Mutating a minibinder against Arabidopsis 2-ODD-C23.2

The site on homoarginine-6-hydroxylase 2-ODD-C23.2 from Arabidopsis thaliana posed a problem of mixed chemistry. It was built mostly of loops, with acidic and basic side chains scattered around a few aromatic rings. A binder had to cover nonpolar surface while giving polar groups partners to replace the water they lost.

Target sequence: MVIYHRKVVFTYVRAKRFYHFLNIEMVTDFKSLLPVIDISPLLAKCDDFDMAEDAGVVEVVGKLDRACRDVGFFYVIGHGISDDLINKVKEMTHQFFELPYEEKLKIKITPTAGYRGYQRIGVNFTSGKQDMHEAIDCYREFKQGKHGDIGKVLEGPNQWPGNPQEYKDLMEKYIKLCTDLSRNILRGISLALGGSPYEFEGKMLRDPFWVMRIIGYPGVNQENVIGCGAHTDYGLLTLINQDDDKTALQVKNVDGDWIPAIPIPGSFICNIGDMLTILSNGVYQSTLHKVINNSPKYRVCVAFFYETNFEAEVEPLDIFKEKHPRKETSQVAKRVVYGQHLINKVLTTFANLVENS

Starting design, a 114-residue helical minibinder: DERVKRLIEIAEELLKYAEELIKNGDLEEAIKAAEWLLLEVKYLIFLARMLMEQGDLEAARRLLQLATELINLAQEIVDLALKLNPDSEEAKRLLEEVKKLIDRLEQLLEEIKN

Computed backbone of the complex, before any changes:
């Protein structure tokens, strides 16, 4: 025991001395490390009957389990979505937000538009603090009447920009790819929790709702401008496509420290949400994160939220209750109806938006 | 055991739903139901393999028989979709998946005999 402890400490001290000799910048990079997960072995086998036994899948599943138990955030590479498409999404979003204000207002969020559309800078608040961003809110479209009276407020088409002209077609293609990618990552997460690949594709989860927030953060000349206040995501999984040359996203780790999520070109940033916390019986915890802007340049972030079915009554899955039983003092997850919560949040957000206009 | 009962109930509900969609001619929703039928087949195959490993061959056989019923219905939906729209990429993809699942089911049923 003493020899083992001293050997580990000796190795650490040698690495630290070498690091100090080189540069203080090496220490900063060491502290900001989020897991980078190449999911290509998972994607190659995610439709195979024997995927759970594939050595490449087992390795990815192990990395997913560690990331989700620890910080709940990770970079995804090897995801198969082209760099061209990822960059076009951001480029066309930049073009839209650069338009005159009156042009952006043509797709302004309204109740008659199903609470879909553009929100101007400064009308959003998180935990009582003003968020310095503008956005387009989009939701999965569904047939009139599908989700009863509760879903009625979100009925209707998304309001896509007409300029750039190809925006709608690009974004609809992108949404399909993000939906498929999220489902396949969730198969890996299901295996990581000890289930079959398909535990997040059961009756209440196999026809997922989705939310997309297309966000623009104005350039700032001050330090520490709040672009988006600290929060957790509500759904299962979030895919973040952000500008490559600007670091503004910060993630709270298990030690309570804020870690910058430095953009990695061609990657998604992926994190777990509150519904996944409930479904996993608390094994994976959704993670506080915020956007703090220090850049004089405009920054775009396109966030895709993979959710449950709209009508889902969300509670811990039986298999995960059995495999991961909770202690008596653990907070018991309350049964949650996803669609009711979403609508309440949409209505509250819009009421606040009107009050602060 | 309770999971097996729940799976059987879900599969039977999905089978009835898909049969209603075919009867009503709602082909777009029927194709979506075929996708969900194939998802249930994959899950049934996963559970049947675990039961075979545990030596419960009778339960495994029942799950594989249910999976066979679901895949046959899914194949009917896919064949109809291709008859009505031969250029449907979703129906073509599902047809390939159906063929792979049939081969896997036949393999597992033969393994139970031995």
């Amino acid at each position: 025991m003493v020899i083992y402890h001293r050997k580990v400490v000796f190795t650490y001290v040698r690495a630290k001395r070498f690091y100090h000799f080189l540069n203080i910048e090496m220490v900063t990079d060491f502290k900001s490390l989020l897991p980078v997960i190449d999911i290509s072995p998972l994607l190659a086998k995610c439709d195979d009957f024997d995927m759970a036994e594939d050595a490449g899948v087992v390795e990815v599943v192990g990395k997913l389990d560690r990331a989700c138990r620890d910080v709940g955030f990770f970079y995804v590479i090897g995801h198969g979505i082209s760099d061209d498409l990822i960059n076009k999404v951001k480029e066309m979003t930049h073009q839209f937000f650069e338009l005159p204000y009156e042009e952006k207002l043509k797709i302004k969020i309204t109740p008659t538009a199903g609470y879909r559309g553009y929100q101007r800078i400064g009308v959003n608040f998180t935990s009582g603090k003003q968020d310095m961003h503008e956005a387009i809110d989009c939701y999965r479209e569904f047939k009139q009447g599908k989700h009863g009276d509760i879903g009625k407020v979100l009925e209707g088409p998304n309001q896509w920009p007409g300029n750039p002209q190809e925006y709608k077609d690009l974004m609809e293609k992108y949404i399909k790819l993000c939906t498929d990618l999220s489902r396949n990552i969730l198969r890996g997460i299901s295996l990581a929790l000890g289930g079959s690949p398909y535990e997040f594709e059961g009756k209440m989860l196999r026809d997922p709702f989705w939310v997309m927030r297309i966000i623009g953060y104005p350039g700032v000349n001050q330090e520490n401008v709040i672009g988006c206040g600290a929060h957790t995501d509500y759904g299962l999984l979030t895919l973040i496509n952000q500008d490559d040359d600007k670091t503004a996203l910060q993630v709270k780790n298990v030690d309570g420290d804020w870690i910058p999520a430095i953009p990695i070109p061609g990657s998604f940033i992926c994190n777990i949400g509150d519904m996944l916390t409930i479904l996993s019986n608390g094994v994976y915890q959704s993670t506080l994160h915020k956007v703090i802007n220090n850049s004089p340049k405009y920054r775009v972030c396109v966030a895709f939220f993979y959710e449950t079915n709209f009508e889902a009554e969300v509670e811990p899955l039986d298999i995960f209750k059995e495999k991961h039983p909770r202690k008596e003092t653990s907070q018991v997850a309350k049964r949650v109806v996803y669609g009711q919560h979403l609508i309440n949040k949409v209505l509250t957000t819009f009421a606040n938006l009107v009050e602060n206009s | 055991d309770e999971r097996v009962k729940r799976l059987i109930e879900i599969a039977e509900e999905l089978l009835k739903y898909a049969e209603e969609l075919i009867k009503n001619g709602d082909l777009e929703e029927a194709i979506k139901a075929a996708e969900w039928l194939l998802l249930e087949v994959k899950y049934l195959i996963f559970l049947a393999r675990m039961l075979m490993e545990q030596g419960d061959l009778e339960a495994a056989r029942r799950l594989l028989q249910l999976a066979t019923e679901l895949i046959n219905l899914a194949q009917e939906i896919v064949d109809l979709a291709l008859k009505l729209n031969p250029d449907s990429e979703e129906a073509k993809r599902l047809l390939e998946e159906v063929k792979k699942l049939i081969d896997r089911l036949e393999q597992l049923l033969e393994e139970i005999k031995n």

All structures and binding outcomes here were computed, not measured. Each design was made from, and compared with, the best so far, called the template.

The first design combined A30→L, L39→I and L47→Y, all on binder helix 2. L39 had rested against target Y198 and E201, while A30 and L47 had no consistent partner. In the prediction, this variant seemed to bind far more strongly than the start, and it became the template. I39 kept the same neighbours and L30 stayed unengaged, but Y47 met target S196 and hydrogen-bonded to E199. Binder W36 and K42 gained hydrogen bonds to the target backbone at R206 and D47, respectively. Tyrosine's reach and hydroxyl offered a plausible explanation, though its effect was not isolated.

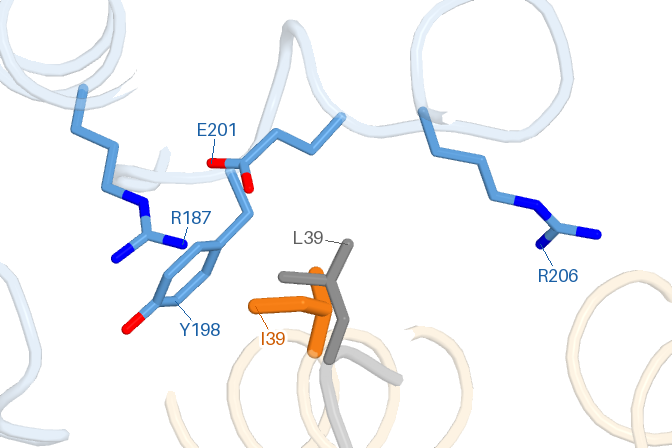
L39→I, with the old side chain gray, the new one orange, and target R187, Y198, E201 and R206 blue. Each close-up shows one of several predicted models, with close polar atoms joined by dashes; a bond that most other predictions lack is treated as absent in the text.

The second design carried R3→H, I39→K, Y43→F and R49→K. R3 on helix 1 and R49 on helix 2 had formed salt bridges with target E322 and E53, respectively. I39 had touched target Y198 and E201, and Y43 had lain across S196, Y198 and E199, hydrogen-bonding to the last. The variant's predicted affinity decreased sharply, and the template was kept. No reliable placement of the binder emerged, so there were no new contacts to read. Putting a charge at a packing position, removing the tyrosine hydroxyl or replacing the arginines could each have contributed.

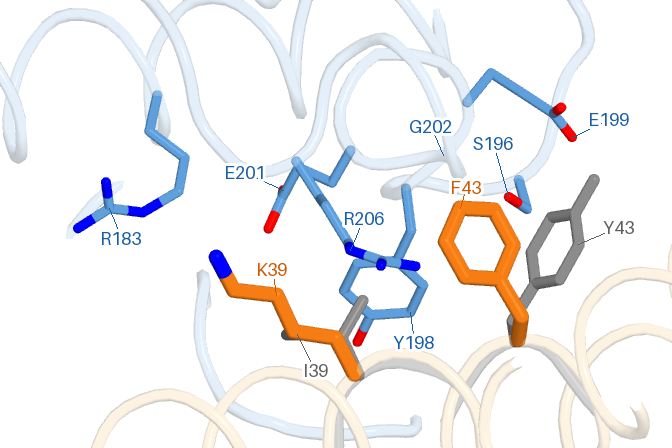
Y43→F and I39→K, shown with target residues including S196, Y198, E199 and E201.

Next came R3→H, E13→D, Y43→W, F46→S and R104→W. R3 and Y43 had the partners just described. E13 on helix 1 had paired with target K203, F46 on helix 2 had covered target G195 through P197, and R104 on helix 4 had leaned on target F49. The bottom line was much poorer predicted binding, so none was retained. H3 reached target E199 and I319, D13 kept its salt bridge, and W104 met target D48 and F49. W43 hydrogen-bonded to target S196 instead of E199, S46 only grazed that loop, and binder Y47 lost its hold there. A loosened grip on the loop seemed the likeliest cause, although blame could not be apportioned.

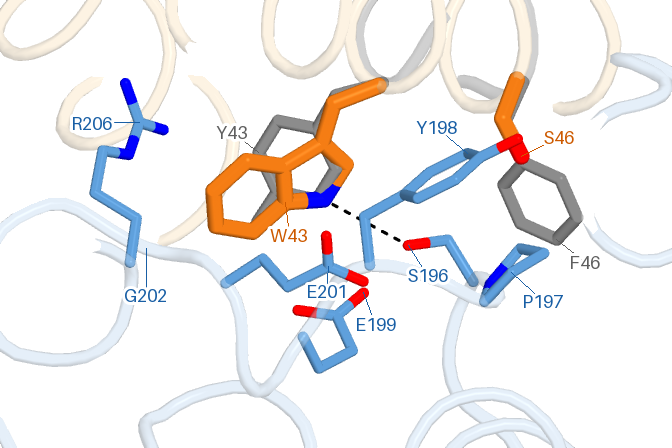
Y43→W and F46→S, shown with target residues including S196, P197, Y198 and E199.

The fourth design introduced I10→A and Y17→E on helix 1, E35→D and E40→D on helix 2, and L101→A on helix 4. Only L101 had held a regular contact, with target F49. With these mutations on the binder, computed affinity increased relative to the template, and all were carried forward. D40 formed a salt bridge with target R206, D35 brushed target R183, and A101 still touched F49, while A10 and E17 had no lasting partner. Binder L14 and I45 settled against target R206 and F49, respectively. A better fit around that arginine may have helped, but the gain belonged to the group.

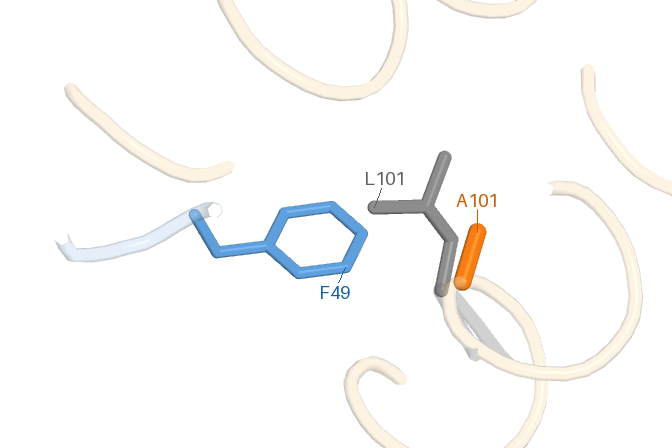
L101→A, shown with target F49.

D1→S changed the binder's first residue, which had made no persistent contact. The modelled variant seemed to bind about as strongly as the template and was not adopted. S1 was equally unengaged, which probably explained the indifference, although binder R6 came to rest on target D318.

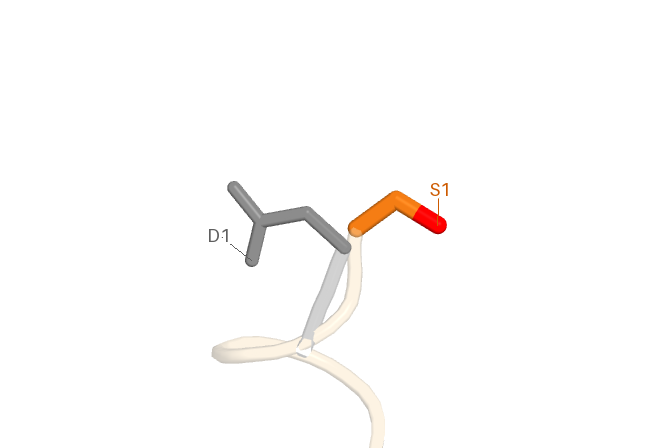
D1→S, with no target residue near enough to draw.

A10→R, L27→Y and L80→A altered helices 1, 2 and 3 at positions without regular target partners. Predicted affinity was maintained, and the template stood. Y27 and A80 remained unengaged. R10 hydrogen-bonded to the backbone of target E201 but brought its positive charge near R206, and binder L14 and K32 lost their links to target R206 and D207. Gains and losses may have cancelled.

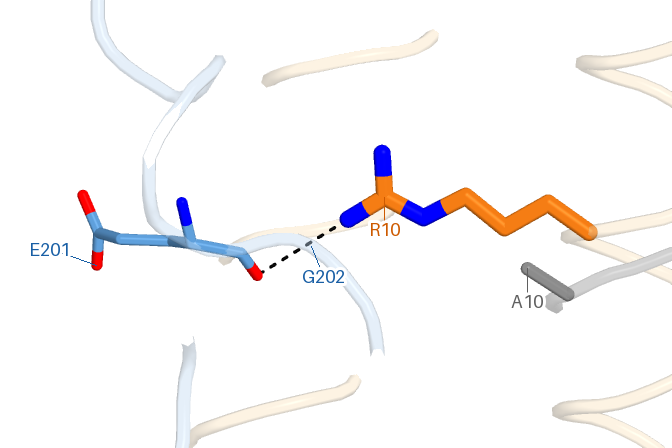
A10→R, shown with target E201 and G202.

A101→M enlarged a helix 4 residue that had touched target F49. The bottom line was slightly poorer predicted binding, and alanine stayed. Methionine still met F49, and binder R6 and E17 gained salt bridges, but L14 and K32 again lost their links to target R206 and D207. Leucine, alanine and methionine had all reached the ring, suggesting that extra bulk was unnecessary here.

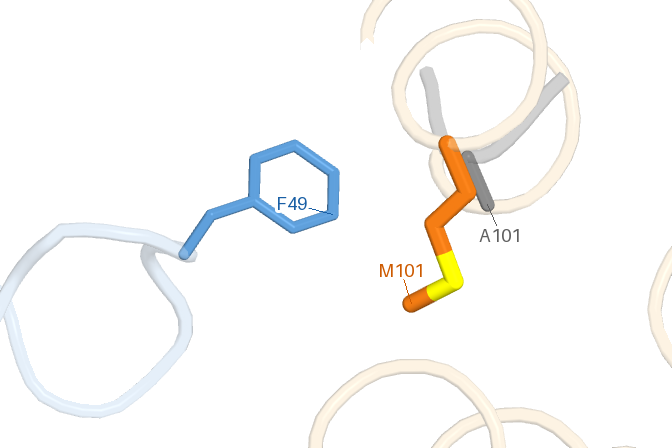
A101→M, shown with target F49.

E12→R reversed a charge on helix 1 that had no stable target contact. Computed affinity matched that of the template, which was kept. R12 found no partner either. Binder D35 gained a salt bridge with target R183 while D40 lost its own with target R206, perhaps an even trade.

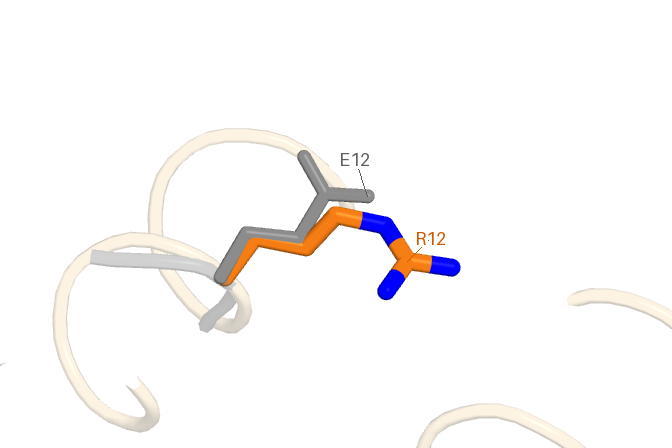
E12→R, with no target residue within drawing range.

The ninth design paired E19→K with D40→E. E19 on helix 1 had been unengaged, whereas D40 had formed a salt bridge with target R206. The variant seemed, in the model, to bind more strongly, and it became the template. K19 had no steady partner, and the restored E40 only skimmed R206. Elsewhere, binder R6 engaged target D318 and E322, F46 regained target G195, and K42 was no longer close to the like charge of target R187. These indirect shifts might have mattered, since contacts at the mutated positions did not explain the gain.

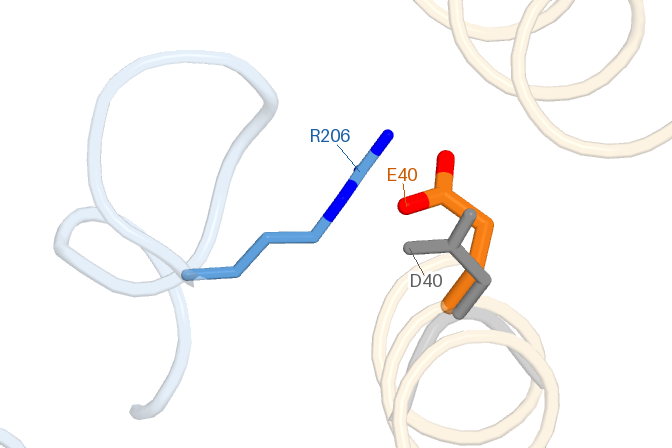
D40→E, shown with target R206.

D26→Q neutralised a binder loop residue that had formed a salt bridge with target K143. Predicted affinity was maintained, and aspartate was retained. Glutamine hydrogen-bonded to the same lysine, so a neutral polar partner apparently sufficed.

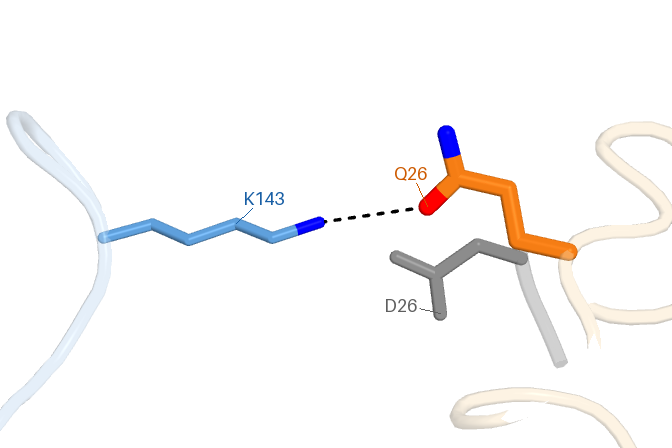
D26→Q, shown with target K143.

E9→R and A10→R replaced helix 1 neighbours that had lacked consistent contacts. The bottom line was that predicted binding was unaffected, and neither was kept. R9 stayed free, while R10 hydrogen-bonded to the backbone of target Y198 and lay against G202, again near R206. Binder E40 gained a salt bridge as E13 and E17 lost theirs, so the contacts seemed to be rearranged without net benefit.

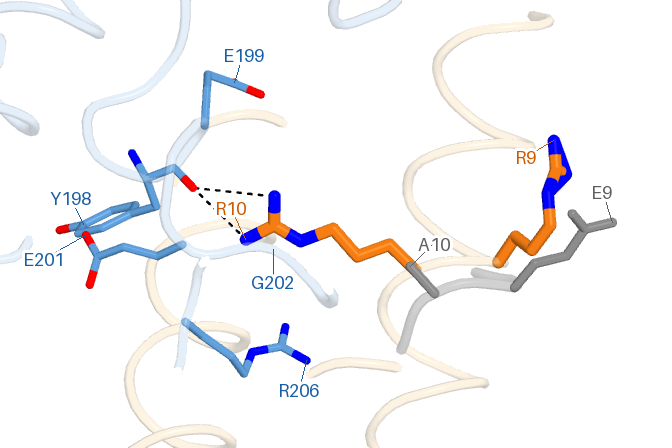
A10→R and E9→R, shown with target Y198, E199, E201, G202 and R206.

I45→F placed an aromatic ring on helix 2 where isoleucine had contacted target F49. Computed affinity matched the template's, and isoleucine stayed. F45 met the same ring, and binder D35 and E40 gained salt bridges, but I39, F46 and R49 lost contact with target Y198, G195 and D50, respectively. Either hydrophobic side chain appeared adequate.

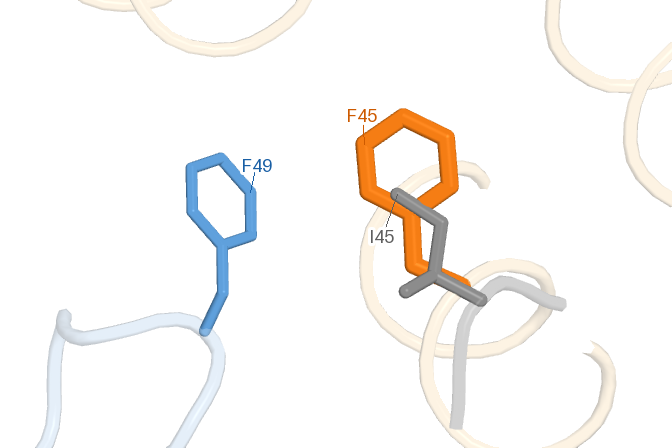
I45→F, shown with target F49.

Another design combined V4→L on helix 1 with A10→R and I45→F. Of the old residues, only I45 had a regular partner, target F49. The variant seemed to bind about as strongly as the template in the prediction and was set aside. L4 was unengaged, F45 touched F49, and R10 hydrogen-bonded to the target backbone at Y198 and E201, while binder E17 lost its salt bridge with target R206. In every design containing R10, repulsion from R206 may have offset the added hydrogen bonding.

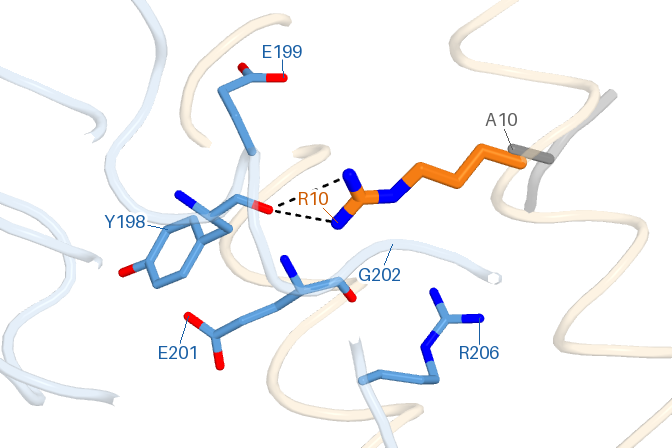
A10→R, shown with target Y198, E199, E201, G202 and R206.

I22→L altered a helix 1 residue with no sustained target contact. Predicted affinity was maintained, and the template was unchanged. L22 also stayed off the target, so this conservative swap probably mattered little, despite small contact shifts elsewhere.

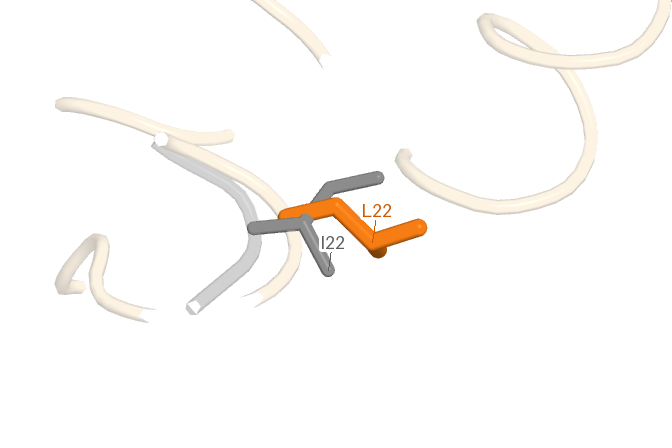
I22→L, with no target residue close enough to show.

The best design overall was the ninth, which had a confidently modelled interface and was predicted to bind far more strongly than the start. It carried I10→A, Y17→E, E19→K, A30→L, E35→D, L39→I, L47→Y and L101→A.

Final sequence: DERVKRLIEAAEELLKEAKELIKNGDLEELIKAADWLLIEVKYLIFYARMLMEQGDLEAARRLLQLATELINLAQEIVDLALKLNPDSEEAKRLLEEVKKAIDRLEQLLEEIKN

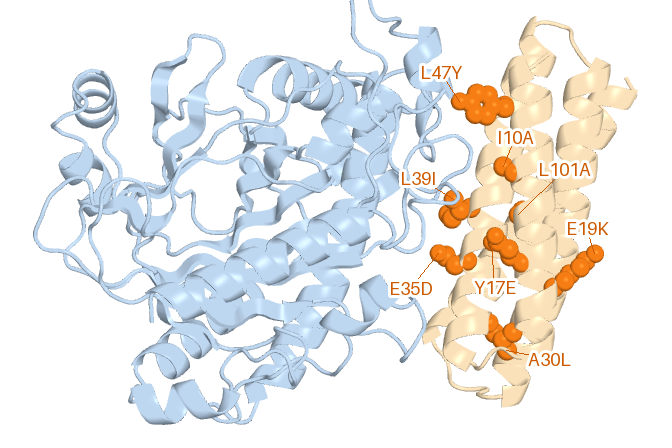
The final complex, with the target pale blue, the binder pale orange and side chains that differ from the start as orange spheres.

The predictions favored an aromatic face on binder helix 2 laid along the target loop from G195 to D207. Binder W36 covered target R206 and D207, nonpolar I39 met Y198, F46 covered G195 through P197, and the tyrosines at 43 and 47 combined packing with hydrogen bonds to target E199. Around target F49, a hydrophobic binder residue at 45 and a small one at 101 sufficed, alongside R104. Complementary charges completed the interface: binder R3 and R6 faced the acidic patch of target D318 and E322, binder R49 faced target D50 and E53, and binder E13, E17, D26 and E29 faced the basic K203, R206 and K143. The predictions argued most against disturbing binder positions 39, 43 and 46, although that evidence came from combined mutations. They mildly disfavored methionine at 101 and showed no net benefit from placing arginine at 10, beside target R206.